The target was an exonuclease, with this sequence: MKRRYVAIDFETMDTWRATVCSIGIAVIKDNKITDTFYSLICPPSKDENYYCCKVHGLSYKDVKNSPSFQEIWEMIDKKYIKGSPLIAHNVGFEKSCINECNSEFGTNNKYEYVDTLKLGRRLLTELPNHQLDTVCEALGYHLKNHHNALDDAMACAEIFIRLNKKYRKVLNG

The starting minibinder was: MDVLVEIERRPDGTLVDTLRSPSDDPAAIRAAFDFAWRVAEDGDVSRVAVYEVDPDGDPRVLFDRRR

Co-folded model of the target and the binder:
């Protein structure tokens, strides 16, 4: 197992993936969460999708004075990621958010990803679905505020930790 | 409505400092974020959080870093 991983989760204000409005981070060292981070983010547009906002409870008014994605991500990449693999539940979503937000700056956005959705499907085949809360429940982790970026990032980290502990031979193979 | 910065420090681990600013001032909100990032670098700081506090409602977390 690698020594260090970073779990991430985003919420978006609209269906455009650049409209990230909050971020949650959980750093894993030696199979334990050692650091967490949460921030609101001001998206590049005032547009709100009704269903997105209903899910996470944020509006543009709540985030309009927050730092931009570029400001936050520069700090996150430097201080938290440090070349570590990124963990997310349904990585395609987080990957698209990062790529859309960073594409105009020409930065190197190559990250290694670990997808807890894929791991859950591979290792927990008996579940009725592999949504974040279902996988958490199966692993004995209580997810407090689903659709809060920090709570969801911590859940991804805890899923990885517990799967890594239970299925070490499979994951390392 | 106010913006508060709460800081937890070791060895006590309890809330030690608060700063209060009006939440309708964009410069004050940005200053709170910048201050929180800077304070987070202090070795004895275990947590720094920025809240928006409505007298009539629940506080909203704007920023939270824990080590």
């Amino acid at each position: 197992m690698k020594r260090r991983y970073v779990a991430i989760d985003f919420e978006t204000m609209d269906t455009w993936r650049a409209t990230v409005c909050s971020i949650g981070i959980a750093v894993i060292k030696d199979n334990k969460i050692t650091d967490t981070f949460y921030s609101l983010i001001c998206p590049p547009s005032k547009d709100e999708n009704y269903y997105c906002c209903k899910v996470h409870g944020l509006s543009y008014k709540d985030v309009k004075n927050s730092p931009s994605f570029q400001e936050i991500w520069e700090m996150i990449d430097k201080k938290y990621i440090k070349g570590s693999p990124l963990i997310a539940h349904n990585v395609g979503f987080e990957k698209s958010c990062i790529n859309e937000c960073n594409s105009e700056f020409g930065t190197n956005n190559k990250y290694e990803y670990v997808d807890t959705l894929k791991l859950g499907r591979r290792l927990l085949t008996e579940l009725p679905n592999h949504q974040l809360d279902t996988v958490c429940e199966a692993l004995g982790y209580h997810l407090k505020n689903h659709h809060n970026a920090l709570d969801d990032a911590m859940a991804c980290a805890e899923i990885f930790i517990r799967l890594n502990k239970k299925y070490r031979k499979v994951l390392n193979g | 409505m106010d913006v508060l910065v709460e800081i937890e420090r070791r060895p006590d681990g309890t809330l030690v400092d608060t700063l209060r600013s009006p939440s309708d001032d964009p410069a004050a909100i940005r200053a709170a974020f910048d201050f929180a990032w800077r304070v987070a670098e202090d070795g004895d700081v275990s947590r720094v959080a920025v809240y928006e506090v409505d007298p009539d409602g629940d506080p909203r977390v704007l920023f939270d870093r824990r080590r």

All structures and binding changes described here were computed by a model, not measured.

Round 1 made four edits to the binder: Ile29Val, Leu62Phe, Arg65Ile and Arg67Leu. The old side chains rested against the target's Asn65, Leu40, Phe37 and Asp35, respectively. The variant came out behind in the prediction, so the starting design remained the incumbent, the best design so far. The first three positions kept their contacts, while Leu67 only grazed target Thr34, Asp35 and Tyr80. Removing a positive charge beside Asp35 may have hurt, but the edits could not be separated.

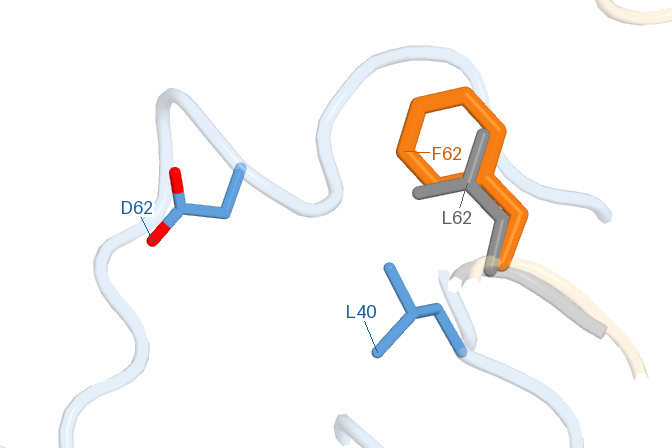
Leu62Phe is shown near target Leu40 and Asp62, with the old side chain gray, the new one orange and target residues blue. Dashes in these pictures mark polar contacts in a single prediction; a bond that most other predictions lack is treated as absent in the text.

Round 2 tried Arg30Phe in the binder's helix, where the arginine formed a salt bridge with target Glu71. Predicted affinity was far lower. The model could no longer place the binder reliably, leaving no new contacts to interpret. A phenyl ring cannot replace a charge pair, so the lost salt bridge was the likely cause.

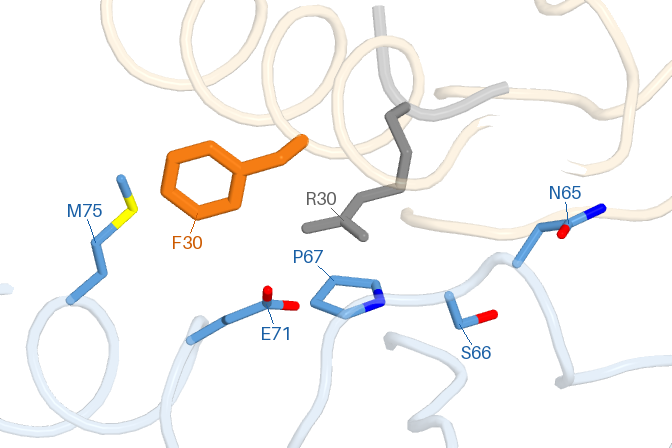
Arg30Phe is shown with target Asn65, Ser66, Pro67, Glu71 and Met75.

In round 3, Arg60Tyr changed a residue of the binder's fourth strand that lay against target Asp62 and formed a salt bridge with it. This was predicted to be very harmful. Tyr60 still met that aspartate, and binder Trp37 gained contact with target Ile72, but the salt bridge was gone. Position 60 appeared to need its charge as well as its bulk.

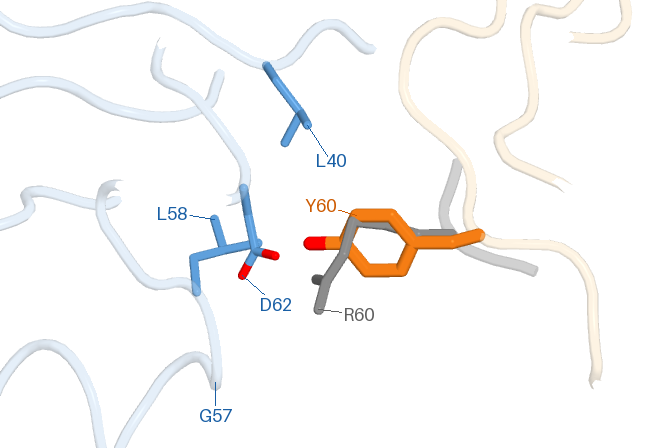
Arg60Tyr is shown with target Leu40, Gly57, Leu58 and Asp62.

Round 4 tested Ile29Val alone, at a helix position touching target Asn65. It came out ahead in the prediction and became the incumbent. Valine kept the same contact with one carbon fewer. The smaller side chain may have fitted more comfortably, though the contacts did not explain the gain. The result also suggested that the loss in round 1 had come from among the other three edits.

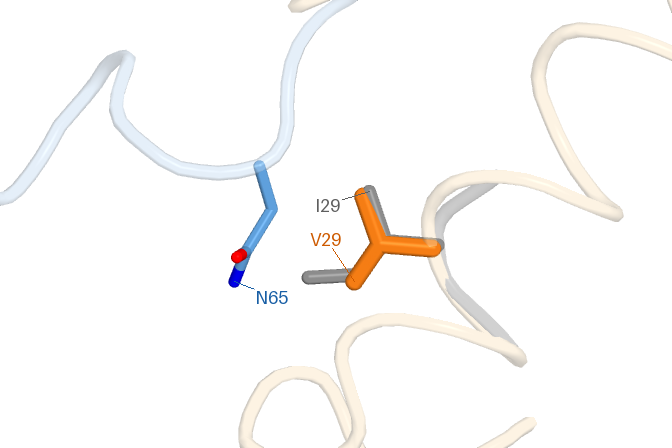
Ile29Val is shown beside target Asn65.

Round 5 introduced Phe33Leu in the helix, whose ring lay across target Ser66 and Pro67. The design fell far behind in the prediction. Leu33 only brushed Pro67, and binder Leu62 lost its side-chain contact with target Leu40. Aromatic rings stack well against proline, and leucine, although hydrophobic, probably lacked the reach and flat face to cover this loop.

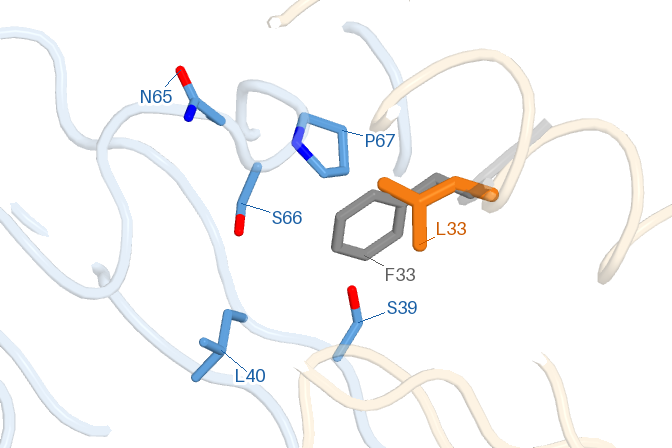
Phe33Leu is shown with target Ser39, Leu40, Asn65, Ser66 and Pro67.

Round 6 combined Pro26Leu, Trp37Met, Val61Tyr and Asp64Val. In the incumbent, Pro26 touched target Asn65, and Trp37 sat against target Phe37, Ile72 and Met75. Val61 and Asp64 both met target Tyr38, the latter through a backbone hydrogen bond. Predicted affinity was much lower. Leu26 and Val64 kept their contacts, but Met37 had no stable partner and Tyr61 hardly reached Tyr38. Binder Arg65 gained a hydrogen bond to target Tyr80. Uncovering the hydrophobic patch beneath Trp37 was one plausible cost among several.

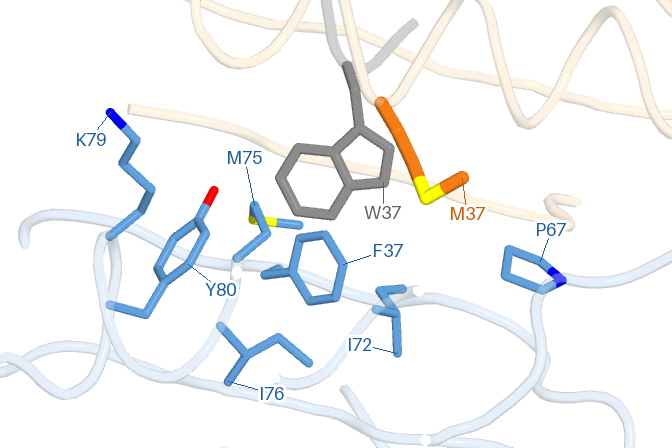
Trp37Met is shown with nearby target residues, including Phe37, Ile72 and Met75.

Round 7 paired Val29Asn with Phe63Ile, replacing residues that touched target Asn65 and Phe37, respectively. Together they were predicted to be strongly harmful, and no dependable binding arrangement emerged. Asparagine is polar and poorly suited to helices, while isoleucine cannot reproduce a contact between aromatic rings, so either edit could have contributed.

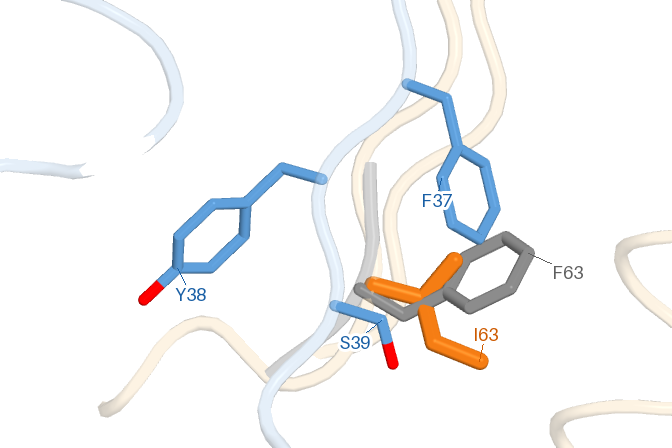
Phe63Ile is shown with target Phe37, Tyr38 and Ser39.

The edits in round 8 were Phe33Ile, Leu62Val, Asp64Val and Arg67Tyr. Phe33 had covered target Ser66 and Pro67, Leu62 and Asp64 had made backbone hydrogen bonds to target Leu40 and Tyr38, and Arg67 had touched target Asp35. The variant came out far behind in the prediction. Its position on the target was too uncertain for contacts to be read. Loss of the ring at position 33 was a reasonable suspect after round 5, though it was not isolated here.

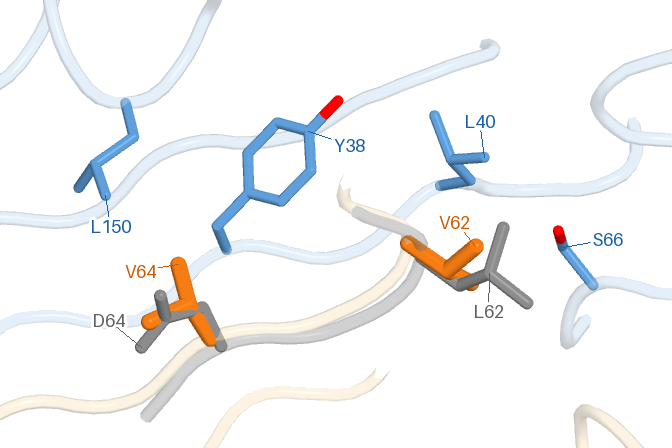
Leu62Val and Asp64Val are shown with target Tyr38, Leu40, Ser66 and Leu150.

Round 9 made Trp37Leu and Leu62Val. The tryptophan had covered target Phe37, Ile72 and Met75, and the leucine had met target Leu40 through both backbone and side chain. Predicted affinity was lower. Val62 preserved both kinds of contact, whereas Leu37 merely skimmed Met75. As in round 6, this pointed toward poor coverage of the hydrophobic patch, without excluding a cost from the valine.

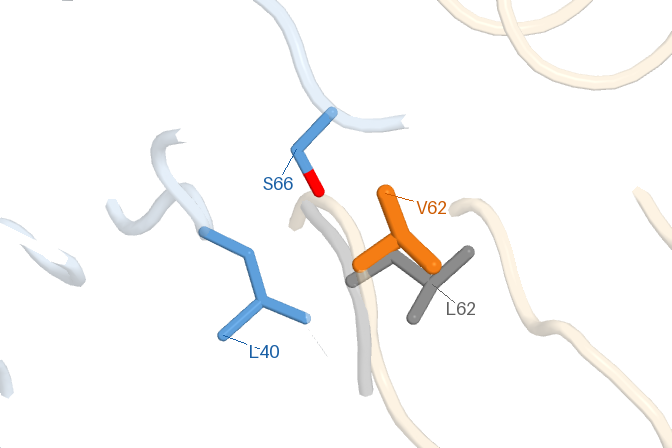
Leu62Val is shown with target Leu40 and Ser66.

Round 10 brought together Ser23Gln and Asp64Ala. Ser23, in a binder loop, lightly touched target Asn65, while Asp64 was hydrogen bonded through its backbone to target Tyr38. The pair was predicted to be very harmful. Gln23 made no lasting contact, and Ala64 kept the backbone bond. Binder Arg65 left target Phe37 to lie against target Tyr80 and hydrogen bond with it. That shift may have mattered, but the contacts did not reveal which edit caused it.

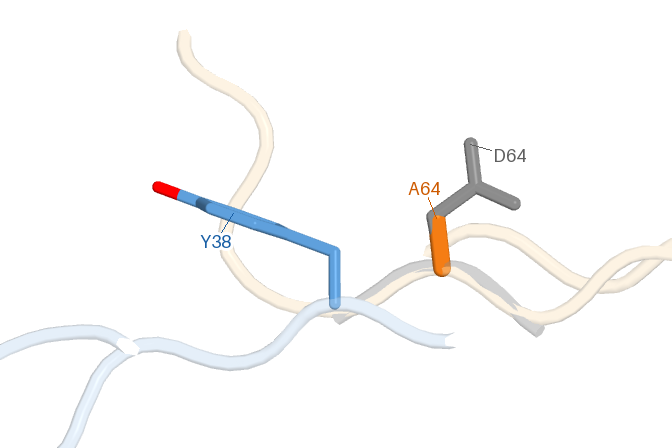
Asp64Ala is shown beside target Tyr38.

In round 11, Val29Leu and Glu41Gln altered the helix, where Val29 touched target Asn65 and Glu41 formed a salt bridge with target Lys79. The prediction put this design far behind. Leu29 still met Asn65, and Gln41 held Lys79 by a hydrogen bond only. Losing the charge pair could have been costly, as could enlarging position 29, where valine had already outdone isoleucine.

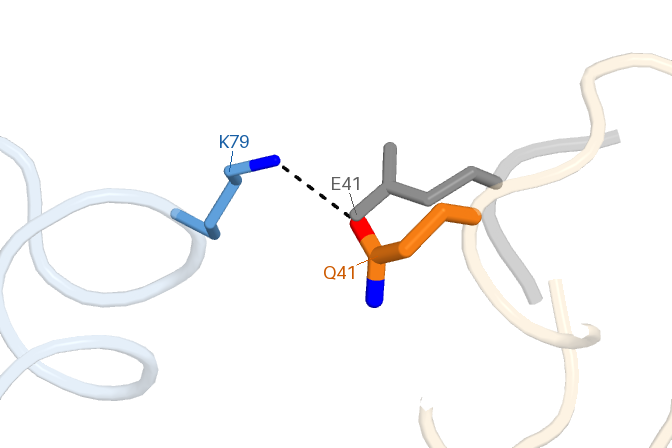
Glu41Gln is shown beside target Lys79.

Round 12 exchanged aromatic residues in the helix with Phe33Tyr and Trp37Phe. Phe33 had lain on target Ser66 and Pro67, and Trp37 on target Phe37, Ile72 and Met75. Predicted affinity was higher, and both edits joined Val29 in the incumbent. Tyr33 kept the ring's contacts and added a hydrogen bond to Ser66. The binder's new Phe37 settled against target Pro67 and Met75, and its Phe63 gained contact with target Ser39. Keeping both rings while adding a polar contact probably suited this partly polar surface, though neither edit could be credited alone.

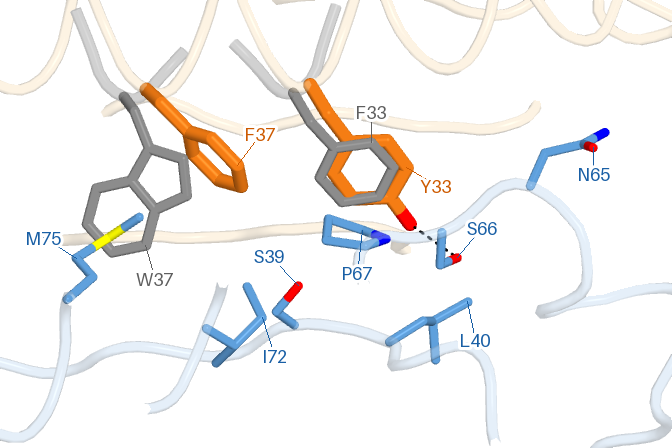
Phe33Tyr and Trp37Phe are shown with nearby target residues, including Ser66, Pro67, Ile72 and Met75.

Round 13 tried Ile7Val in the binder's first strand, at a residue with no regular contact with the target. Predicted affinity was essentially unchanged, and the incumbent stayed. Val7 also lay outside the interface, and one branched side chain presumably served the strand about as well as the other.

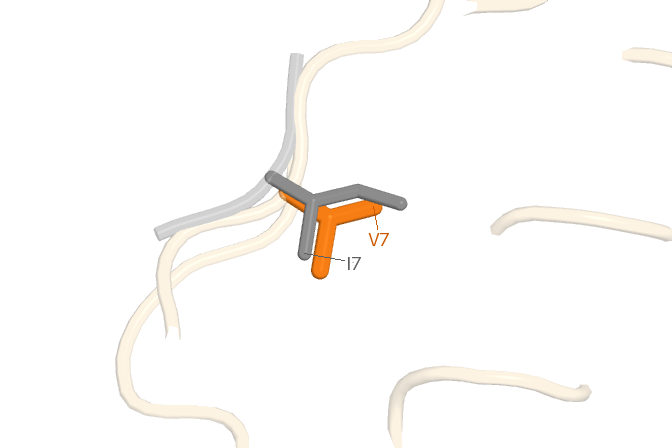
Ile7Val is shown, with no target residue near enough to draw.

Round 14 tested Asp64Ala by itself, at the strand position whose backbone bonded to target Tyr38. The edit was predicted to be harmless, but it brought no clear gain and was not kept. Ala64 made the same bond, which needs no side-chain atoms. This cast suspicion on Ser23Gln in round 10, with the caution that the incumbent had changed in between.

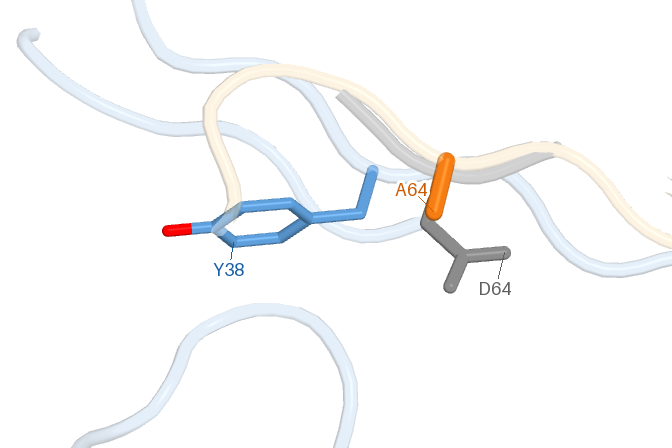
Asp64Ala is shown with target Tyr38.

Round 15 combined Glu6Arg, Glu41Asp, Pro59Ala and Leu62Arg. The strand residues Glu6 and Pro59 had no stable target contacts, Glu41 paired with target Lys79, and Leu62 lay against target Leu40 and bonded to its backbone. The design came out ahead in the prediction, and all four edits entered the incumbent.

Arg62 kept the leucine's contacts and added hydrogen bonds to target Ser66 and the backbone of target Asp62. Asp41 preserved the salt bridge, Arg6 and Ala59 stayed off the interface, and binder Arg67 no longer pressed against target Asp35. Arginine's long stem can stand in for a hydrophobic side chain while its tip reaches polar groups. That made Leu62Arg the most visible explanation, although it was not tested alone.

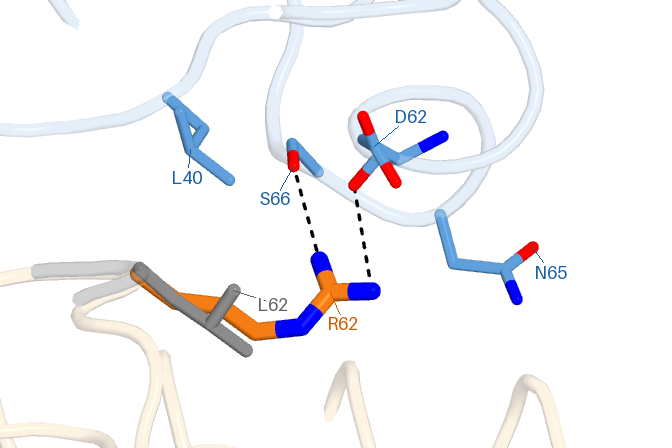
Leu62Arg is shown with target Leu40, Asp62, Asn65 and Ser66.

Round 16 made Ser23Ala and Ser46Val. Ser23 just grazed target Asn65, and Ser46, in the third strand, had no consistent target partner. Predicted affinity was far lower. Neither position changed its own contacts, but binder Phe37 lost touch with target Pro67, and binder Phe63 with target Ser39, while Arg62 gained a backbone hydrogen bond with Ser39. The edited sites' contacts did not explain so large a loss. An indirect effect on the binder's shape was possible.

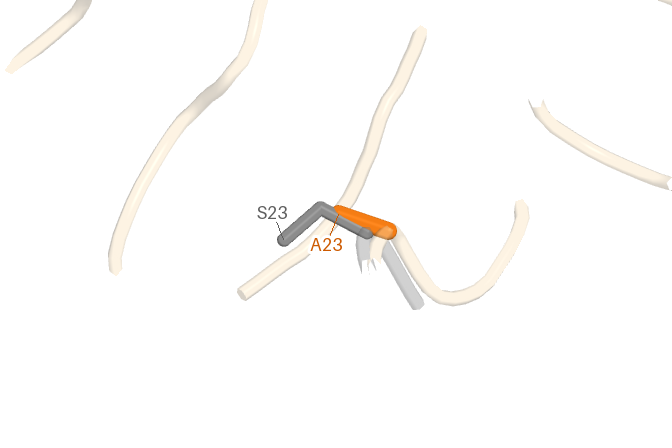
Ser23Ala is shown, with no target residue close enough to include.

Round 17 introduced Arg30Met, Arg62His, Arg66Met and Arg67Gln. In the incumbent, Arg30 and Arg67 formed salt bridges with target Glu71 and Asp35. Arg62 engaged target Leu40, Asp62 and Ser66, and Arg66 made a backbone bond to target Thr36. The set was predicted to be strongly harmful.

The backbone pairing survived, but both salt bridges disappeared and His62 retained only the contacts with Leu40. Binder Phe37 and Phe63 lost target Pro67 and Ser39, respectively. Binder Arg65 hydrogen bonded to target Tyr80 but also approached the like charge of target Lys79. The loss of charged and polar contacts was the likely reason, consistent with round 2.

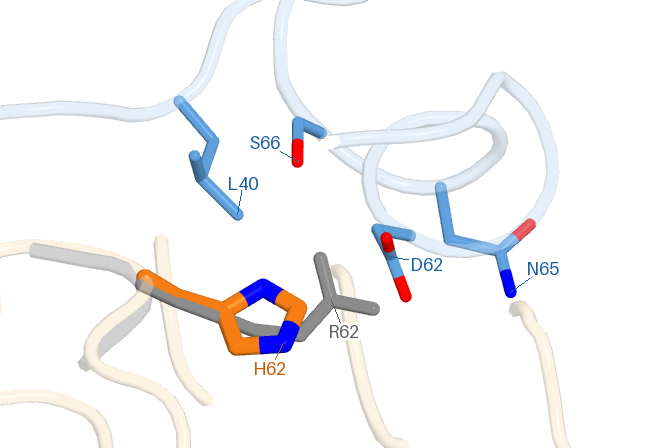
Arg62His is shown with target Leu40, Asp62, Asn65 and Ser66.

The best design overall was the incumbent from round 15, carrying Glu6Arg, Ile29Val, Phe33Tyr, Trp37Phe, Glu41Asp, Pro59Ala and Leu62Arg. Its predicted affinity was far higher than that of the starting design, and its interface was modelled with confidence.

Its sequence was: MDVLVRIERRPDGTLVDTLRSPSDDPAAVRAAYDFAFRVADDGDVSRVAVYEVDPDGDARVRFDRRR

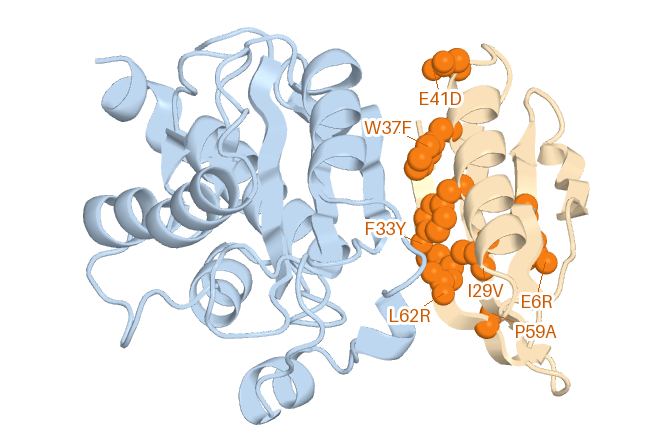
The whole final complex is shown with the target pale blue, the binder pale orange and the side chains that differ from the start as orange spheres.

Against this target, the predictions favored a binder that paired a strand with the target's strand and laid a helix over the neighboring loop and helix. Binder positions 62, 64 and 66 supplied backbone hydrogen bonds to target Leu40, Tyr38 and Thr36. Position 64 accepted alanine as readily as aspartate, while arginine at 62 offered both nonpolar contact and extra hydrogen bonds. Binder Val61 covered target Tyr38, and binder Phe63 and Arg65 covered target Phe37.

Along the helix, the predictions favored a compact valine at 29 beside target Asn65, and aromatic rings at 33 and 37. The best pair tried was tyrosine at 33, over target Ser66 and Pro67, with phenylalanine at 37, against target Pro67, Ile72 and Met75 in the final model. Complementary charges surrounded these contacts: arginine at 30 for target Glu71 and at 60 for target Asp62, each supported by a single edit, and, less certainly, an acidic residue at 41 for target Lys79 and arginine at 67 for target Asp35.

The predictions argued against neutralizing those charges or replacing the interface rings with aliphatic side chains. They also suggested caution at binder Ser23 and Ser46, since designs that altered one or both fell far behind despite how little those residues touched the target.